Mutations in a minibinder against a PepSY domain-containing protein

The target was a PepSY domain-containing protein from Pseudomonadota.

Target sequence: MTIHKNLSMVMLTAALLASRAALADAPGADWITNQQAIQKLTEQGYANAYLKADDGHWEGEATKNGHIYELHVDPHSGAITKSERKH

Starting binder sequence: SILEEKKIEIDGVTFTVLIARDGDEIVLFISSNEQGVTEEQAEKVIREAKRIVIERFPEEVRGARELVVRMQVNGKGIEERYEIQVLLAESQ

A model of the two together, with the target as the first chain:
Amino acid sequence: MTIHKNLSMVMLTAALLASRAALADAPGADWITNQQAIQKLTEQGYANAYLKADDGHWEGEATKNGHIYELHVDPHSGAITKSERKH
Amino acid sequence: SILEEKKIEIDGVTFTVLIARDGDEIVLFISSNEQGVTEEQAEKVIREAKRIVIERFPEEVRGARELVVRMQVNGKGIEERYEIQVLLAESQ
């Protein structure tokens, strides 16, 4: 048995203090903020959202009406450009 | 499917924890509207959320392959994965 559990906890904590290469791209300087993008999702009835910069947009997941959705948010307008139910 | 949503307070910071099952994964969505969530607070809420899911949904946990934590704090979304068999072997 290894120290796998403790290692995983340490790596998550380090991500909060320093960006890890595997976590996300950096958002562009002219993007709406992460919190503004979360607010756009909230306005459309999504909850429990998390978003990261990826592939030129805000990307992540949230819940709505008891379901989990995969989402893209346009970094300039805040429009929801993808909303796909995961299951 | 969504299993449960609850609020957890750590050192005066309120976190929302949603527990869900997505295929062979247990998913914990953890978020807070508070600013300046510390590393220690994040570690505590993750530890508490893991404890709660194992205690309240033991059959769901045993049936899953991974536990996935998705955390939205300090204007950042992050993800961490834990193998269920390792997690259960290490739990006391």

All structures and binding changes described here were computed, not measured.

Trial 1. The R21E variant showed essentially unchanged predicted binding to the target. On the binder's second strand, Arg21 had grazed target His87, and Glu21 grazed target Ile68 instead. Such marginal contact probably left the charge with little influence. The starting sequence remained the working design.

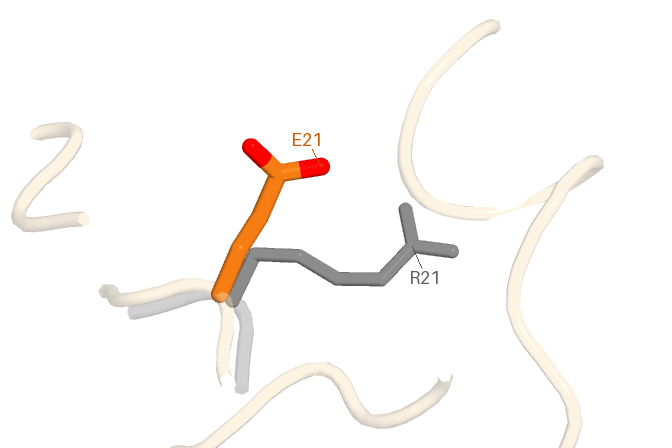
R21E, with the old side chain in gray and the new one in orange; target residues, blue in the close-ups, are too distant to appear here. Each close-up shows one of several predicted models, with close polar atoms joined by dashes; the text follows the consensus of the predictions, so the two can differ.

Trial 2. What G77L produced in the model was far weaker binding. Gly77, on the binder's fifth strand, had formed a backbone-to-backbone hydrogen bond with target Leu51, and the leucine variant could not be placed reliably. A bulky side chain may have kept the two backbones apart.

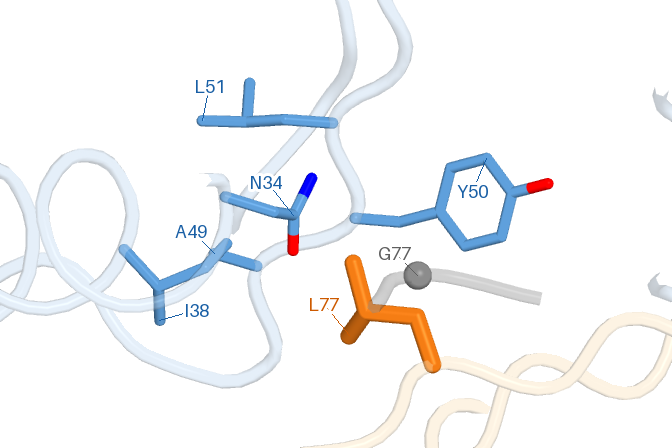
G77L with target Asn34, Ile38, Ala49, Tyr50 and Leu51.

Trial 3. Once Y82L was introduced, the binder was predicted to be neither appreciably tighter nor weaker. Tyr82, on its fifth strand, had brushed target Leu12, while leucine brushed target Ser8. The aromatic ring apparently contributed little, and the mutation was not kept.

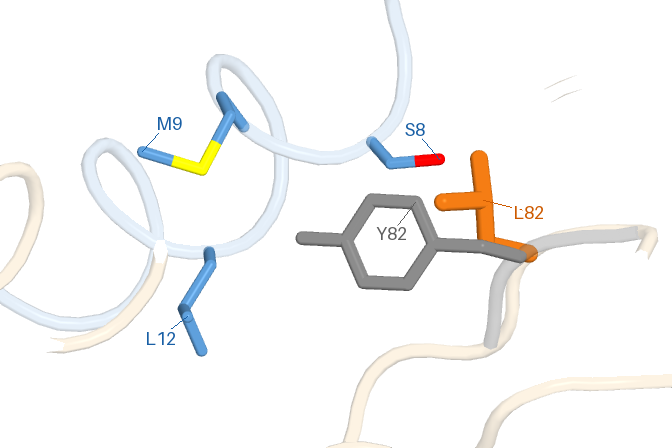
Y82L with target Ser8, Met9 and Leu12.

Trial 4. The Y82Q variant showed improved predicted binding and became the working design. Binder Gln82 gave up the tyrosine's faint contact with target Leu12 and found no lasting partner, so contacts did not explain the gain. Since leucine had been neutral, a flexible polar side chain may have suited this peripheral site better than an aromatic or aliphatic one.

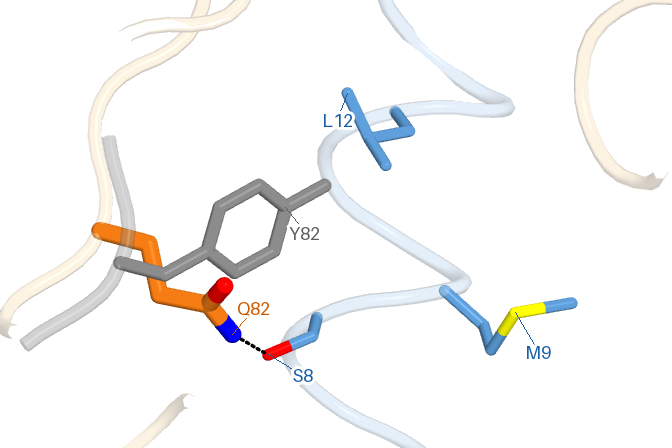
Y82Q with target Ser8, Met9 and Leu12.

Trial 5. E43Q/E79R/E90Q produced far weaker predicted binding, with no dependable model of the complex. Glu79, on the binder's fifth strand, had hydrogen-bonded to target Tyr50, whereas the binder's helical Glu43 and Glu90 had no persistent contacts in the working design. Arginine cannot replace a carboxylate as a hydrogen-bond acceptor, which made E79R the likeliest cause, though it was not tested alone.

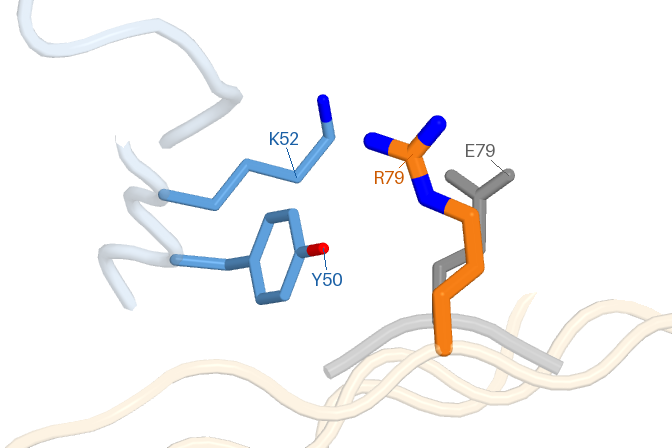
E79R with target Tyr50 and Lys52.

Trial 6. With I2E/L18F/E43Q introduced, the design became a weaker binder in the model. On its first strand, Ile2 had rested against target Thr63 and Gly66, but Glu2 only skimmed Gly66. Binder Phe18 kept the leucine's contacts with target Asn48 and Thr63, and binder position 43 stayed disengaged. Loss of the isoleucine's nonpolar packing was a plausible cause, although the mutations were not separated.

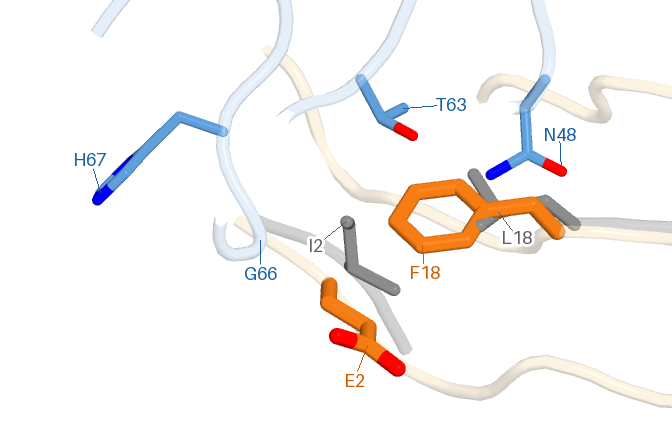
L18F and I2E with target Asn48, Thr63, Gly66 and His67.

Trial 7. The G23P/I46F/R47I variant showed reduced predicted binding. In a binder loop, Pro23 pressed against target His87, which glycine had hardly reached. On the binder's first helix, Phe46 gained packing with target Met9 and Leu12, and Ile47 with Met9. Binder Asp22 also no longer lay near the like-charged target Glu61. These favorable-looking changes did not account for the loss; strain within the binder was one possibility.

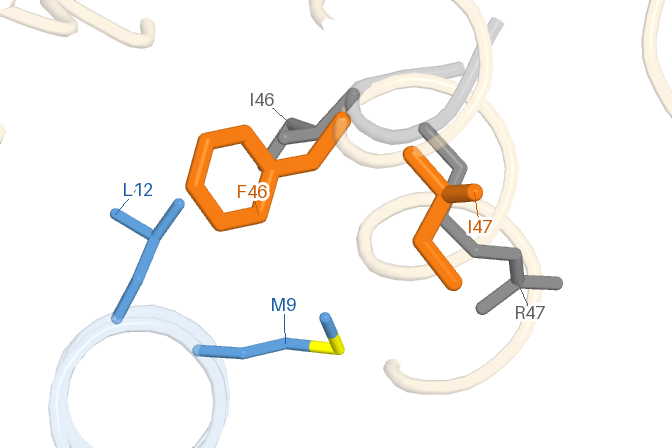
I46F and R47I with target Met9 and Leu12.

Trial 8. What K76P produced was weaker computed binding. Like the lysine, binder Pro76 lightly touched target Asn34 and Leu51, but the binder shifted and its Glu79 lost the hydrogen bond to target Tyr50. Proline restricts the backbone, and next to binder Gly77 it may have distorted the fifth strand.

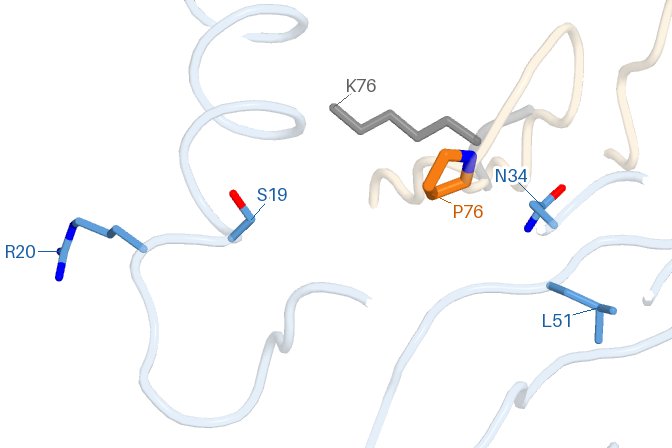
K76P with target Ser19, Arg20, Asn34 and Leu51.

Trial 9. Once R47Y/K50R/E80D was introduced, the binder was predicted to bind more weakly. None of the replaced residues had held a stable target contact. Tyr47 and Arg50, on the binder's first helix, just reached target Met9, while Asp80 on its fifth strand remained unengaged. The contacts offered no clear explanation.

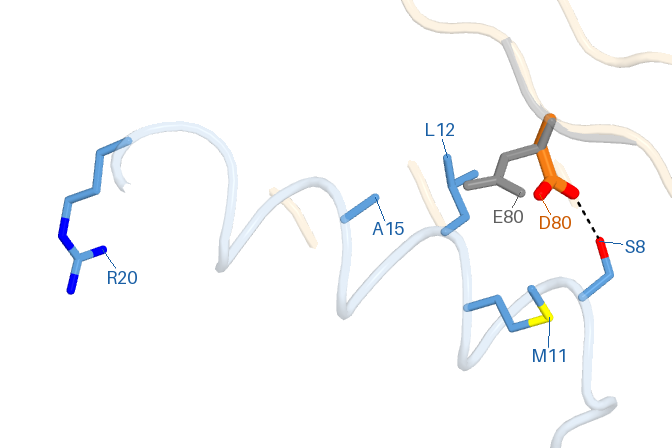
E80D with target Ser8, Met11, Leu12, Ala15 and Arg20.

Trial 10. The F29Y/E43M/R70V variant showed greatly reduced predicted binding, and its placement was uncertain. Phe29, on the binder's third strand, had lain against target Glu61 and Ile68. Arg70, on its fourth, had packed against target Tyr50 and formed a salt bridge with Glu61. Valine could not supply that bridge, and the added hydroxyl of Tyr29 may have fitted poorly. Binder Glu43 had lacked a regular partner, but no single mutation could be blamed.

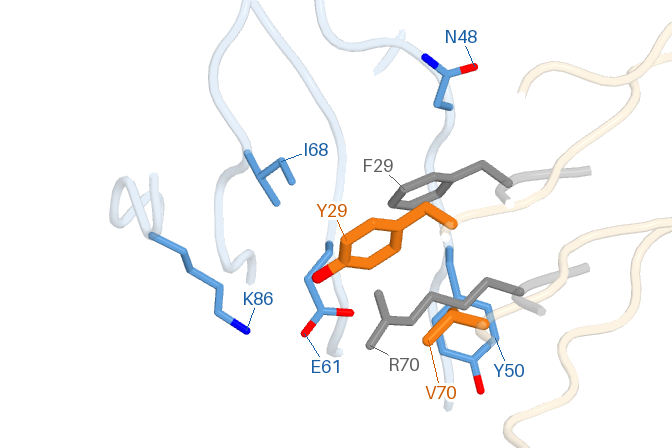
F29Y and R70V with target Asn48, Tyr50, Glu61, Ile68 and Lys86.

Trial 11. Q72W produced far weaker modelled binding, with no reliable bound arrangement. Gln72, on the binder's fourth strand, had nestled against target Ile38, Ala49 and Tyr50 while hydrogen-bonding to target Asn34 and the Leu51 backbone. Its amide can both donate and accept hydrogen bonds. Tryptophan lacks that pairing and was probably too large for the site.

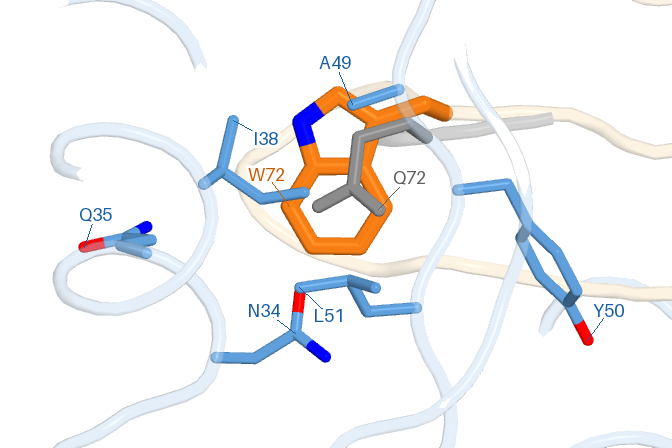
Q72W with target Asn34, Gln35, Ile38, Ala49, Tyr50 and Leu51.

Trial 12. With L18A/K76R/E80T introduced, the binder became tighter in the prediction, and this variant became the working design. Binder Ala18 kept contact with target Asn48 but released Thr63, which binder Phe29 picked up, perhaps because alanine left it room. Binder Arg76 grazed target Asn34 and Leu51 as lysine had, and binder Thr80 made no consistent contact. Binder Asp22 also ceased to sit near target Glu61, possibly easing repulsion, though the same change had not rescued trial 7. The gain could not be assigned to one mutation.

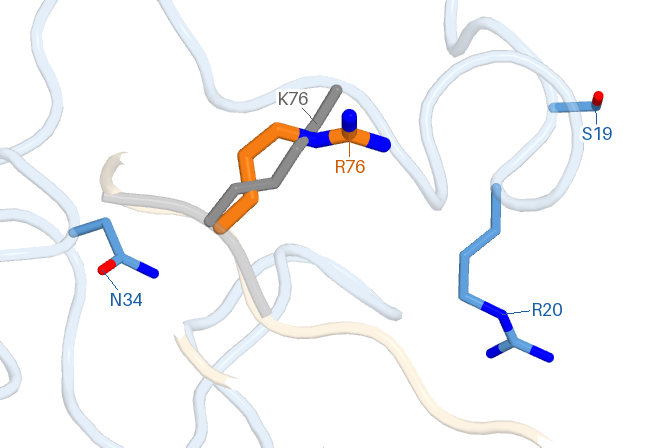
K76R with target Ser19, Arg20 and Asn34.

Trial 13. The Q72W variant of the new working design showed sharply reduced predicted binding and could not be positioned with confidence. Binder Gln72 had retained its hydrogen bonds to target Asn34 and Leu51, and the mutations elsewhere had apparently made it no more dispensable.

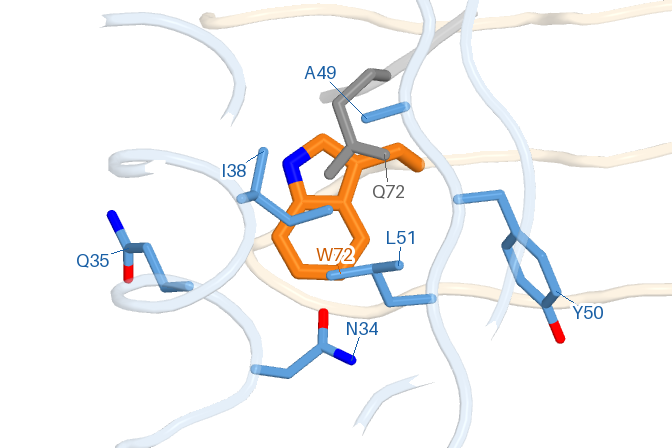
Q72W with target Asn34, Gln35, Ile38, Ala49, Tyr50 and Leu51.

Trial 14. What R70K produced was tighter predicted binding, and it joined the working design. Binder Lys70 preserved the salt bridge to target Glu61 and the packing against Tyr50, and also packed against Glu61, while remaining near the like-charged target Lys86. Elsewhere, binder Ile2 gained a backbone-to-backbone hydrogen bond with target Gly66, and binder Phe29 lost contact with target Glu61. The slimmer cation may have let the sheet settle better while keeping the charge pair.

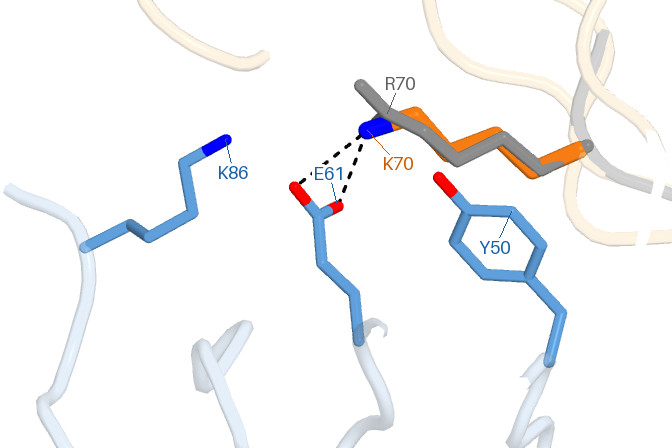
R70K, with the old binder laid onto the new pose, beside target Tyr50, Glu61 and Lys86.

Trial 15. Once S31N/G63E/Q72W was introduced, the design became a far weaker binder in the model, without a trustworthy placement. Binder Ser31, on the third strand, and Gly63, on the second helix, had made no sustained target contacts. Losing the glutamine's fit against target Asn34 and Leu51 was probably sufficient, given the effect of Q72W alone.

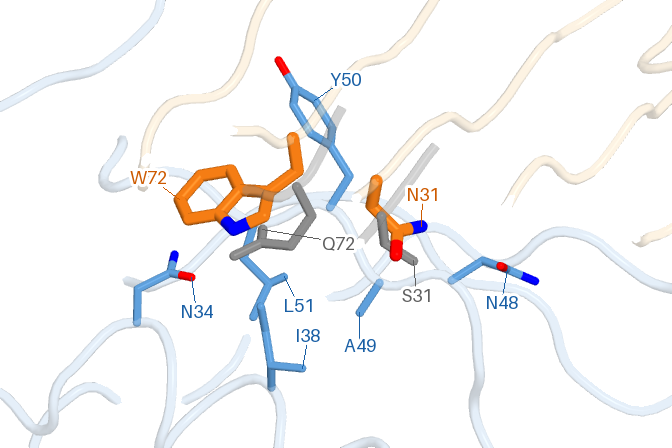
Q72W and S31N with target Asn34, Ile38, Asn48, Ala49, Tyr50 and Leu51.

Trial 16. The Q72W variant showed much reduced predicted binding in the Lys70 background, and the complex was again poorly defined. Replacing binder Gln72, with its hydrogen bonds and close packing, was thus damaging without either companion mutation from trial 15.

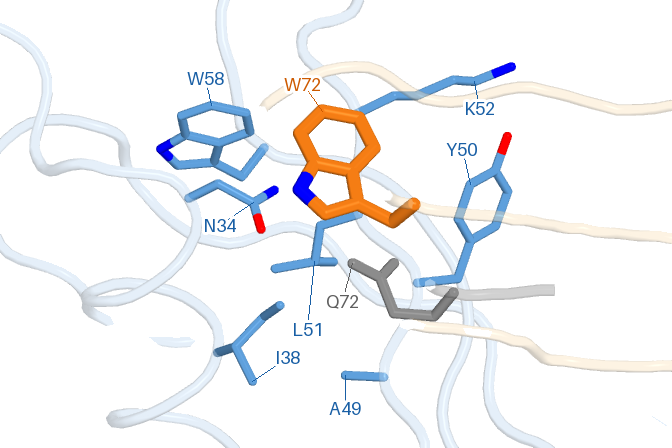
Q72W with target Asn34, Ile38, Tyr50, Leu51, Lys52 and Trp58.

Trial 17. R81E produced practically unaltered computed binding and was not kept. Neither side chain at this site on the binder's fifth strand engaged the target consistently. Binder Glu39 gained a hydrogen bond to target Thr13 while binder Ile2 lost its backbone bond to target Gly66, changes that may have offset each other.

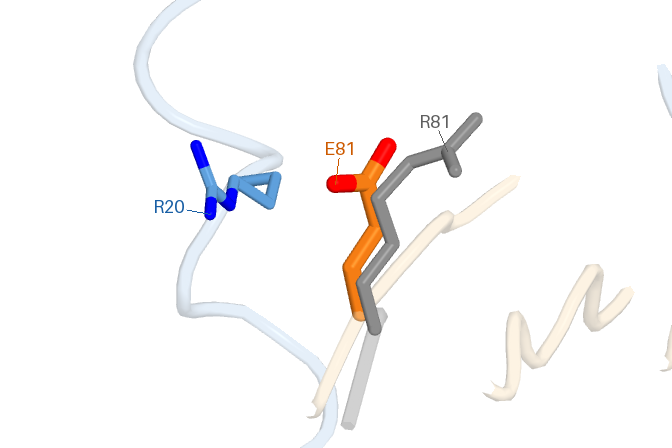
R81E with target Arg20.

Trial 18. With K6V introduced, the binder was predicted to be neither noticeably tighter nor weaker. Position 6, on its first strand, had no lasting target contact as lysine or valine, which probably explained the tolerance. The working design stayed as it was.

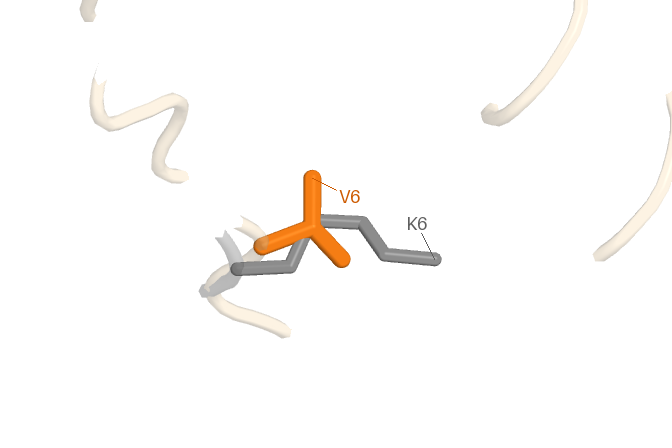
K6V, with no target residue near enough to be drawn.

The best design came from trial 14 and carried L18A/R70K/K76R/E80T/Y82Q. It was predicted to bind far better than the starting binder, through a confidently modelled interface.

Final binder sequence: SILEEKKIEIDGVTFTVAIARDGDEIVLFISSNEQGVTEEQAEKVIREAKRIVIERFPEEVRGARELVVKMQVNGRGIETRQEIQVLLAESQ

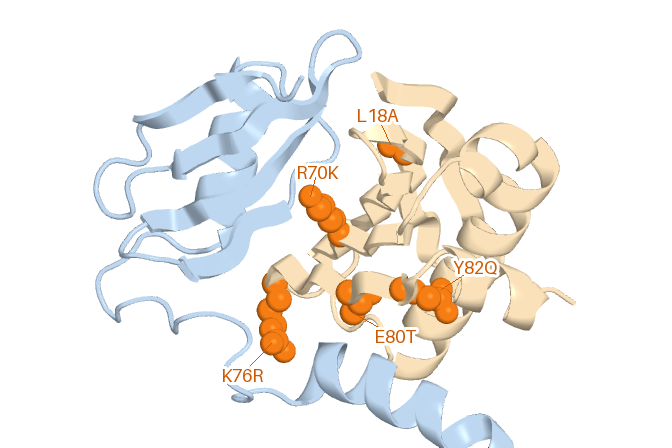
The whole final complex, with the target in pale blue, the binder in pale orange and side chains that differ from the start as orange spheres.

The predictions favored a binder sheet fitted closely around target Tyr50 and Leu51. On the binder, this meant glutamine at 72 for hydrogen bonds to target Asn34 and Leu51, glycine at 77 for backbone pairing, and probably glutamate at 79 to accept a hydrogen bond from target Tyr50. Opposite target Glu61, a positive residue at binder position 70 appeared valuable, with lysine preferred to arginine.

Around that center, the favored binder placed nonpolar Ile2, small Ala18 and aromatic Phe29 across target Asn48, Thr63, Gly66 and Ile68, although these positions were varied only in combinations. Polar glutamine was preferred at binder position 82. In the final model, binder Asp22 paired with target Lys86 and His87, binder Glu5 hydrogen-bonded to target Asn48, and binder Glu39, Glu43, Ile78 and Thr80 lined the target helix from Met9 to Leu17.

The predictions argued most strongly against bulky replacements in the binder, namely tryptophan at 72 and leucine at 77, and against combinations that removed the charge at 70 or reversed it at 79. They also disfavored proline at 76 and the combinations that added hydrophobic residues facing target Met9.